# Reading the Interface Between a Minibinder and a cAMP-Binding Domain

The target was a gammaproteobacterial cAMP-binding domain, of the family found in CRP and in the regulatory subunits of cAMP-dependent protein kinases.

Target sequence: MAVDPGLLRGQPLLEPLDEDQLRRVATAARRRHLESGERLFEQGAPAEAFYLVREGAVKLARLSEAGDEKVVEVIRAGQTFAEAVMFMEGERYPVAAEATAPTELVAFDNAAFRREVAASPELALRLLAALSRRLHGLVAEIDELSFHSATHRLVGYLLAEAREGRVRLAAPKQVIASRLGVTPETLSRTLARLREEGLVRVAADTVDIIDADALAARAAGSDSRRP

The site lay along a helical stretch of the target and took in neighbouring loops and strands. The binder was a 93-residue, three-helix protein.

Starting binder: GRRRRRRRFERLYRALARLLRRLRRRALDLGDDEEARVFIRVLSLAYLIYQLLRFAIRSGDVDDIRSALLLIRAVIFLVREFLRFMRRRRRRR

The two are predicted to dock like this:
């Protein structure tokens, strides 16, 4: 059944396509319906398509060598999946996909999409620019997540090591950072933020805890960043 | 000159692709951790960008060493951060 190109507007991976390119991709695409529990593809199957969820939800799961199945992600309406392997012939799906509700999908033909990119250097450049911007945004997200984890670990260290509200830094920052699983740079930034918030005072080889209850509350708040 | 530089660059590309694929698969194996899910998204996107760059370069449509260098820099950063994550996870058991 043919796919209406208008249903594809607003999808980040498809946004760089002009109207004619989008129409050709839509002509090669297929609508798919899955019942709840129906398997779309197995881990290791040839990756010939990527997908957009129109309605419903798809569970992506990874089967380990030990045979344990772990849910990697649940993909919901408006989201795509399986695009990570679309540009190389011979790639295989690294996860299995299964509907968790009655689900409507659009299946995009990887070969058709590759043909559009091969035929248009402008499209290739627009895609590279868009994906690179998104990658840099996600890298910043990783850095922020590391900061939240670092805060929790550093506060725990400070509270555990304090004597009368003071921590003596008997080891170089490199050693302390290593024990906390962070870089020395991240340790310094985390300490600076706690100082700016008025929770600690930092000297050459000591850290004074100004308010232990407030410091502990700050670490707990870092863990409850959702939603 | 230019031909030799291109061949060395392509070898680096293939090495980075193998590394990205391996790290992505390891992150997928950890998939129930919030931090691991972020790494899965980032490594998947980096792999997609690698594939697009390689595909575009092979077809002759894009001769853009600058874009490839930006990807390499991002990949090196991602590898370092992922290895730190794995070391922290081992300490927790």
């Amino acid at each position: 059944m043919a796919v209406d190109p208008g249903l594809l507007r607003g999808q980040p991976l498809l946004e760089p396509l002009d109207e004619d390119q989008l129409r050709r991709v839509a002509t090669a695409a297929r609508r798919r319906h899955l019942e709840s529990g129906e398997r779309l593809f197995e881990q290791g199957a040839p990756a010939e398509a990527f997908y957009l969820v129109r309605e419903g939800a798809v569970k992506l799961a990874r089967l380990s060598e030990a045979g344990d199945e772990k849910v990697v992600e649940v993909i919901r309406a408006g989201q795509t999946f399986a695009e990570a392997v679309m540009f190389m012939e011979g790639e295989r799906y690294p996860v299995a996909a299964e509907a968790t509700a009655p689900t409507e999908l659009v299946a995009f033909d990887n070969a058709a999409f590759r043909r559009e990119v091969a035929a248009s250097p402008e499209l290739a450049l627009r895609l590279l620019a868009a994906l690179s911007r998104r990658l840099h945004g996600l890298v910043a997200e990783i850095d922020e997540l590391s900061f939240h984890s670092a805060t929790h670990r550093l506060v725990g260290y400070l509270l555990a090591e304090a004597r009368e509200g003071r921590v003596r830094l008997a080891a170089p920052k490199q050693v302390i950072a290593s024990r906390l699983g962070v870089t020395p740079e991240t340790l310094s930034r985390t300490l600076a933020r706690l100082r700016e918030e008025g929770l600690v005072r930092v000297a050459a080889d000591t850290v004074d805890i100004i308010d232990a209850d407030a410091l502990a509350a700050r670490a707990a708040g870092s863990d409850s960043r959702r939603p | 000159g230019r031909r030799r530089r291109r061949r060395r660059f392509e070898r680096l590309y293939r090495a980075l692709a193998r590394l990205l694929r391996r790290l992505r698969r390891r992150a997928l194996d950890l998939g129930d951790d919030e931090e691991a899910r972020v790494f899965i998204r980032v490594l998947s996107l980096a792999y997609l960008i690698y594939q697009l760059l390689r595909f575009a370069i092979r077809s002759g449509d894009v001769d853009d060493i600058r874009s490839a260098l930006l990807l390499i820099r991002a990949v090196i950063f991602l590898v370092r951060e992922f290895l730190r994550f794995m070391r922290r996870r081992r300490r927790r058991r």

All structures and binding effects described here were computed, not measured. Each round mutated the working design, the best binder so far, and was compared with it. Mutated residues always belong to the binder, and the partners they touch belong to the target.

## Round 1: L52I/D64Y

Leu52, in the binder's second helix, rested against target Phe87, Leu127 and Leu128, while Asp64, in the third, only grazed Leu125.

The pair was predicted to improve binding and became the working design. Ile52 kept Phe87 and Leu128, and Tyr64 lay against Leu125 and Leu128. An aromatic ring probably suited these leucines better than a carboxylate, although neither mutation was tested alone.

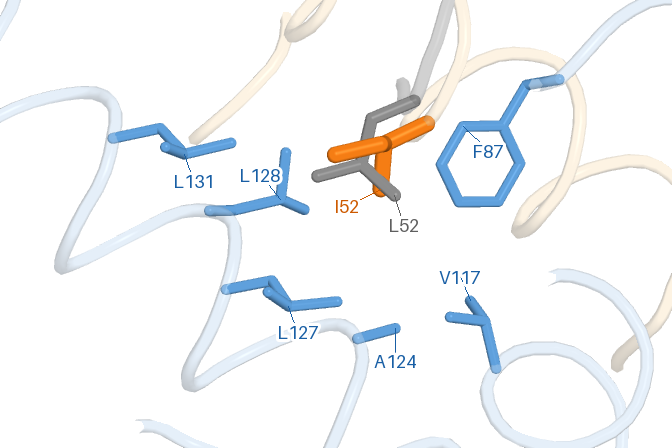
L52I is shown near target Phe87, Leu127 and Leu128, with the old side chain gray, the new one orange and target residues blue. In every panel, a dashed line is a polar contact in that particular model; the text goes by what most predictions agree on, which may be fewer bonds.

## Round 2: R91F/R92T

Near the binder's C-terminus, Arg91 touched target Gly181, and Arg92 had no stable partner.

Predicted binding was essentially unchanged, and the working design stayed. Phe91 merely brushed Ser178 and Gly181, and Thr92 found no lasting contact. This end of the binder apparently contributed little.

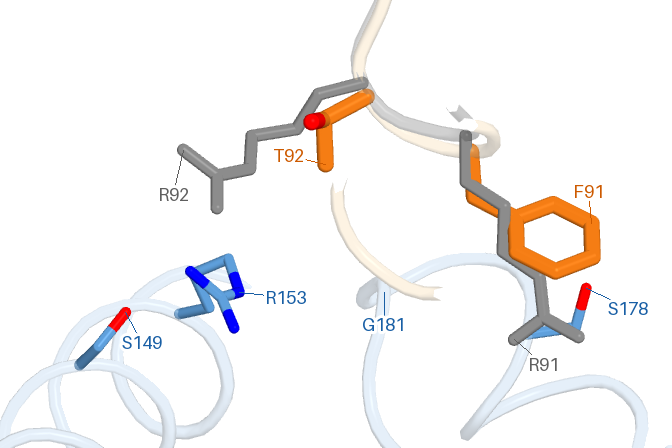
R91F/R92T is shown with target Arg153, Ser178 and Gly181.

## Round 3: R25T/E35D

Arg25, in the first helix, lay against the similarly charged target Arg62. Glu35, in the second, made no consistent contact.

The predicted effect was neutral, so neither mutation was kept. Thr25 hardly reached Arg62, and Asp35 remained unpartnered. Relief from repulsion may have been offset by lost packing.

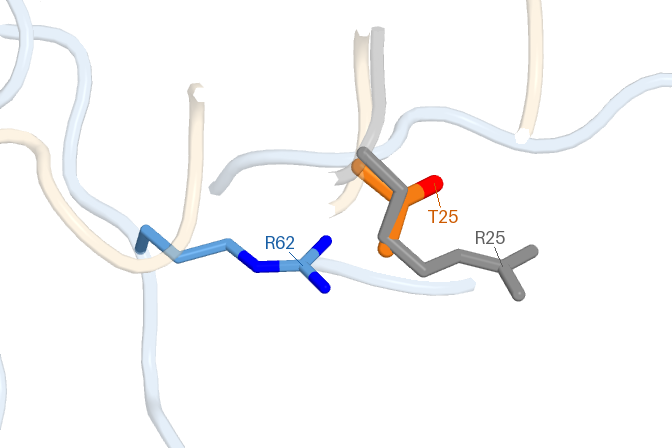
R25T is shown beside target Arg62.

## Round 4: L45M/L48I

Both leucines sat in the second helix. Leu45 contacted target Leu131, Arg134 and Leu135, and Leu48 contacted Glu83, Phe87 and Leu131.

These mutations were predicted to impair binding severely and were discarded. No reliable binding arrangement emerged, so new contacts could not be assigned. Both replacements were hydrophobic, suggesting that shape mattered at one or both positions: methionine is longer than leucine, and isoleucine branches nearer the backbone.

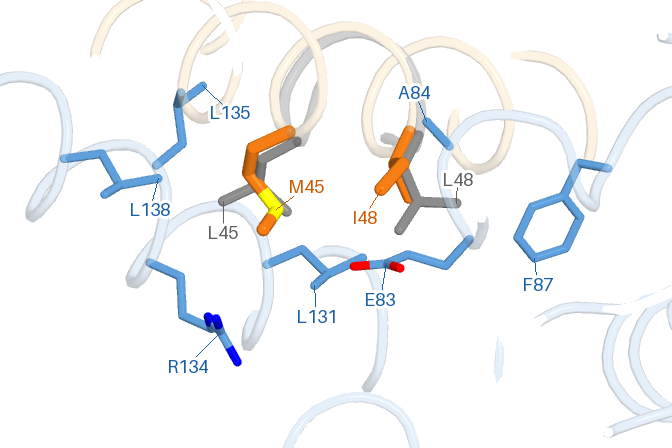
L45M/L48I is shown among target Phe87, Leu131, Arg134 and Leu135.

## Round 5: E35L/L53I

Glu35 had no regular partner, while Leu53, further along the second helix, touched target Leu128.

The variant came out far behind in the prediction and was dropped. It could not be placed on the target with confidence. A poorer fit against Leu128 or the loss of a surface charge might have been responsible, but the contacts did not settle this.

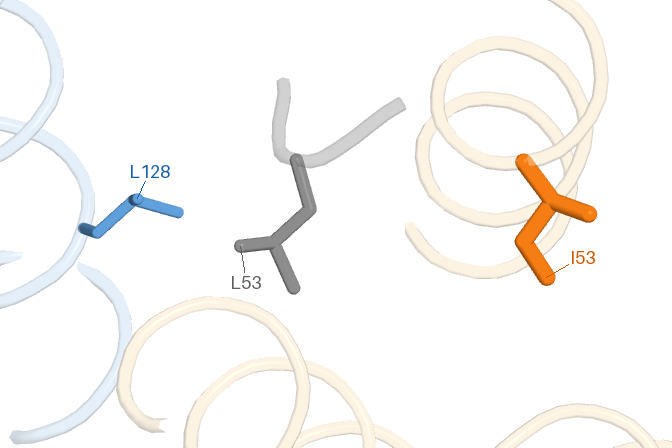
L53I, overlaid on the earlier design's pose, is shown beside target Leu128.

## Round 6: Q51F/L78I

Gln51, in the second helix, leaned on target Phe87 and Met88 and hydrogen-bonded to the Met88 backbone. Leu78, in the third, touched Val139.

The modelled interaction got weaker, and the pair was rejected. Both new side chains kept their packing partners, but phenylalanine could not form the hydrogen bond. That loss was a plausible cause, though L78I may have contributed.

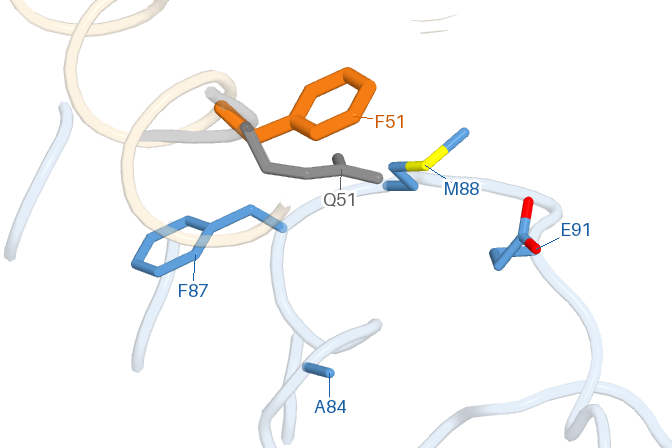
Q51F is shown with target Ala84, Phe87 and Met88.

## Round 7: L48V/Q51R

Leu48 nestled among target Glu83, Phe87 and Leu131, one helical turn from Gln51 and its bond to the Met88 backbone.

The predicted effect was strongly negative, and the working design stood. The binder shifted, leaving Val48 touching only Ala84 and Arg51 only Phe87. The salt bridge from binder Arg21 to target Glu91 also disappeared. Valine was probably too short to replace leucine, and arginine may have been too long to reproduce glutamine's hydrogen bond.

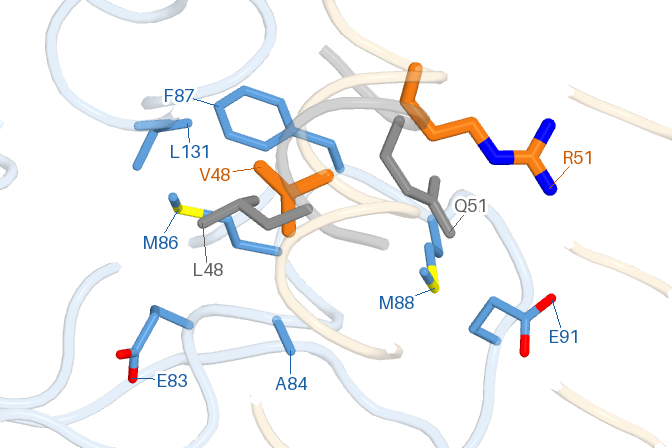
L48V/Q51R is shown with target Ala84, Phe87, Met88 and Leu131.

## Round 8: L28I/R88V

Leu28, in the first helix, contacted target Arg62, Val72 and Pro94. Arg88, in the third, sat near the positive charge of Arg153.

The pair was predicted to weaken binding greatly and was set aside. The modelled complex was too uncertain to read. Isoleucine and valine both favor helices less than the residues they replaced, offering one possible explanation.

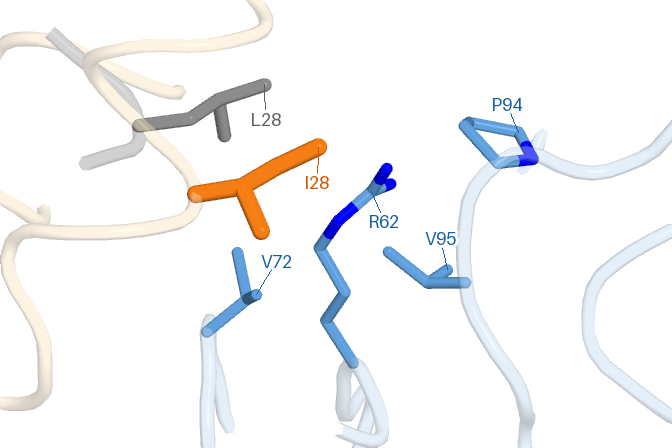
L28I is shown near target Arg62, Val72 and Pro94.

## Round 9: D29E/Q51E

Asp29, in the first helix, formed a salt bridge with target Arg62, and Gln51 bonded to the Met88 backbone.

The modelled interaction got much weaker, so the mutations were not retained. No dependable pose was found. Glutamate matches glutamine's shape but adds charge and normally cannot donate a hydrogen bond. All three replacements of Gln51 had fared poorly, suggesting a need for its neutral amide, although each came with a second mutation.

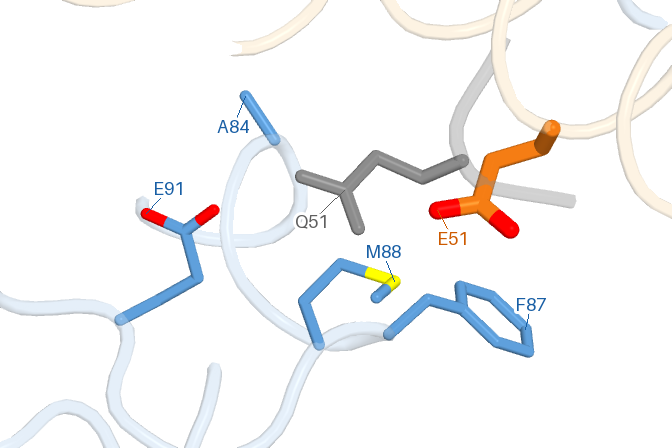
Q51E, overlaid on the earlier design's pose, is shown near target Ala84, Phe87 and Met88.

## Round 10: R41H/I52E

In the second helix, Arg41 formed a salt bridge with target Glu141, and Ile52 rested on Phe87 and Leu128.

This variant fell far behind in the prediction and was abandoned. The binder adopted a different pose, with Glu52 paired to Arg62 and His41 just grazing Met88. The cost of burying a charge in the hydrophobic patch likely displaced it, though the contribution of R41H was not isolated.

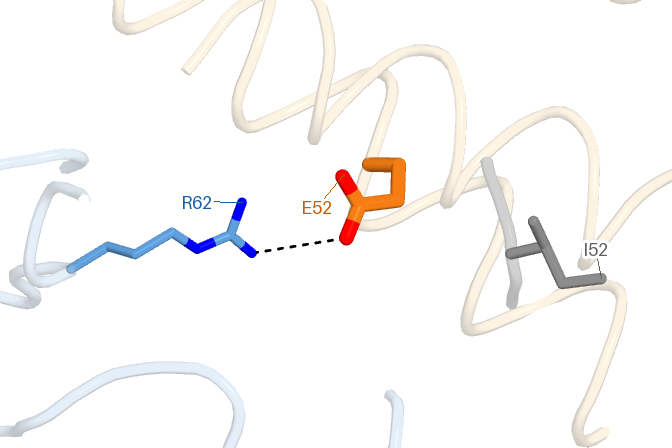
I52E is shown with target Arg62 in a superposition of the two binders.

## Round 11: L78D/E81R

In the third helix, Leu78 touched target Val139. Glu81 lay on Ile142, close to the negative charge of Asp143.

The mutations were predicted to strengthen binding greatly, and the variant became the working design. The pose shifted. Asp78 lay against Leu135 and hydrogen-bonded to His136, while Arg81 touched Val139 and formed a salt bridge with Asp143. Binder Ile49 and Ile52 gained hydrophobic neighbours, while the first helix lost contacts. Turning repulsion into attraction and adding a hydrogen bond probably helped, but their shares were not separated.

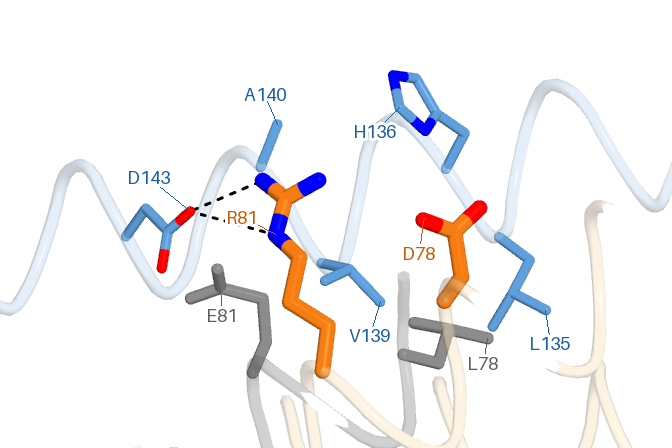
L78D/E81R is shown with target His136, Val139 and Asp143 in a superposition of the two binders.

## Round 12: R88Y/R92Q

Arg88 now touched target Thr183, and Arg92 lay on Gly181 near the similarly charged Arg153.

The variant came out about level in the prediction and was not adopted. Tyr88 spread across Val182, Thr183 and Pro184, and Gln92 hydrogen-bonded to the Ser178 backbone, while binder Tyr64 lost its packing against target Glu122. As in round 2, the binder's C-terminal end seemed to matter little.

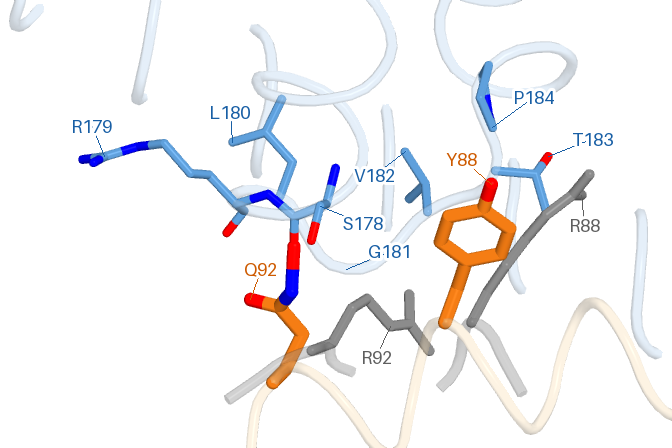
R88Y/R92Q is shown along the target segment from Ser178 to Pro184.

## Round 13: R41Q/S44G

Arg41 now formed a salt bridge with target Glu73, and Ser44, a turn further along, scarcely reached Ala84.

The modelled interaction held about steady, and the working design was unchanged. Gln41 settled against Leu138, and Gly44 remained in marginal contact with Ala84. The salt bridge appeared dispensable, perhaps because the new packing compensated.

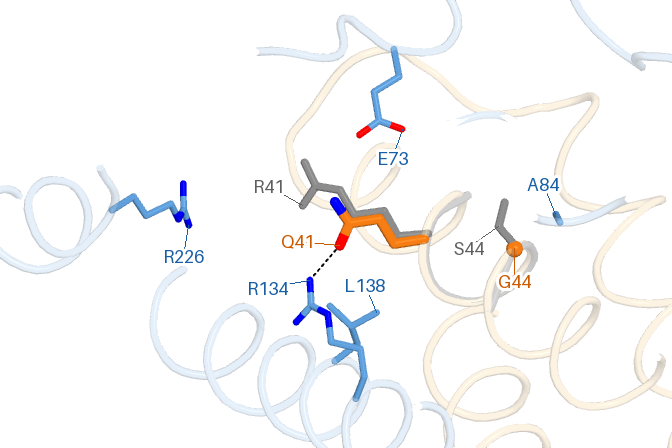
R41Q/S44G is shown with target Glu73, Ala84 and Leu138.

## Round 14: L30F/S59A

Both positions lay in binder loops. Leu30 made a backbone hydrogen bond with target Lys70, and Ser59 skimmed Pro121.

The predicted effect was negligible, and neither mutation was carried forward. Phe30 kept the bond, and Ala59 stayed at the fringe of Pro121. A contact made through the backbone presumably depended little on the side chain.

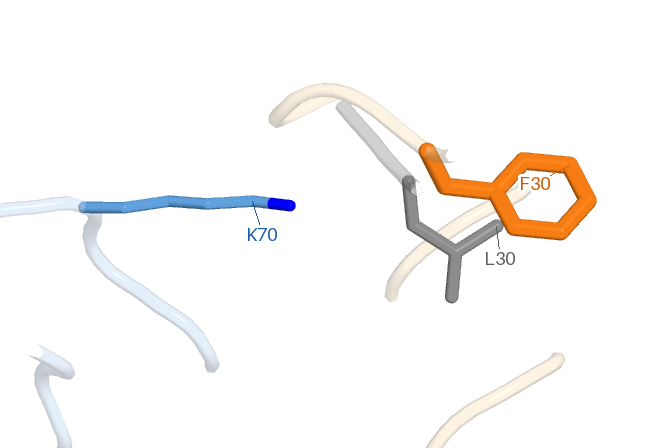
L30F is shown beside target Lys70.

## Round 15: I49T/L53M

In the second helix, Ile49 spanned target Leu128, Leu131 and Leu135, while Leu53 touched Leu128.

The pair was predicted to impair binding and was discarded. Met53 still reached Leu128, but Thr49 retained only Leu131. The smaller, polar threonine probably covered these leucines less well, although L53M may have shared the blame.

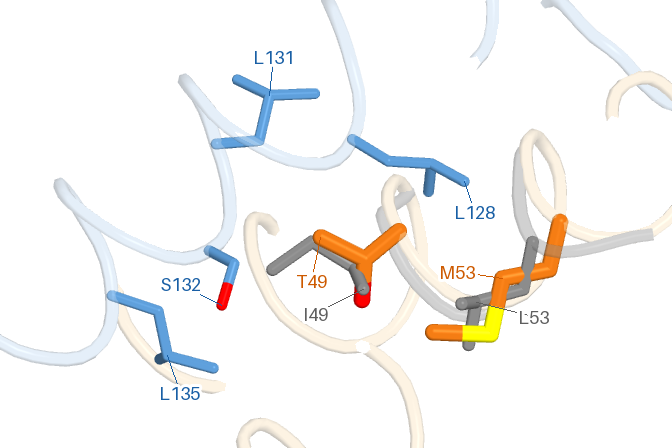
I49T/L53M is shown with target Leu128, Leu131 and Leu135.

## The resulting design

The best design came from round 11 and carried L52I/D64Y/L78D/E81R. It came out far ahead of the starting binder in the prediction, with a confidently modelled interface.

Final binder: GRRRRRRRFERLYRALARLLRRLRRRALDLGDDEEARVFIRVLSLAYLIYQILRFAIRSGDVDYIRSALLLIRAVIFDVRRFLRFMRRRRRRR

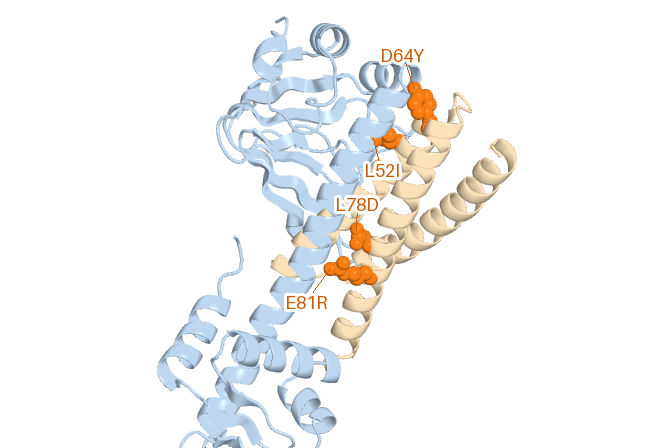
The final complex is shown with the target pale blue, the binder pale orange and the mutated side chains as orange spheres.

## What this target wants from a binder

The predictions favored a hydrophobic second helix, with binder Leu45, Leu48, Ile49, Ile52 and Leu53 covering target Phe87, Leu128, Leu131 and Leu135. Beside that core, they favored glutamine at binder position 51, hydrogen-bonded to the target backbone at Ala84, Phe87 and Met88.

On the third helix, the favored combination was an aromatic residue at 64 against target Leu125, a hydrogen-bonding aspartate at 78 facing His136, and a positive side chain at 81 facing Asp143. Binder positions 25, 30, 44, 59, 91 and 92 appeared tolerant of the replacements tried.

The predictions argued against shrinking, reshaping or charging the core side chains, replacing Gln51, or placing an acid beside target Asp143. Because every mutation was tested in a pair, these preferences remained inferences about individual positions.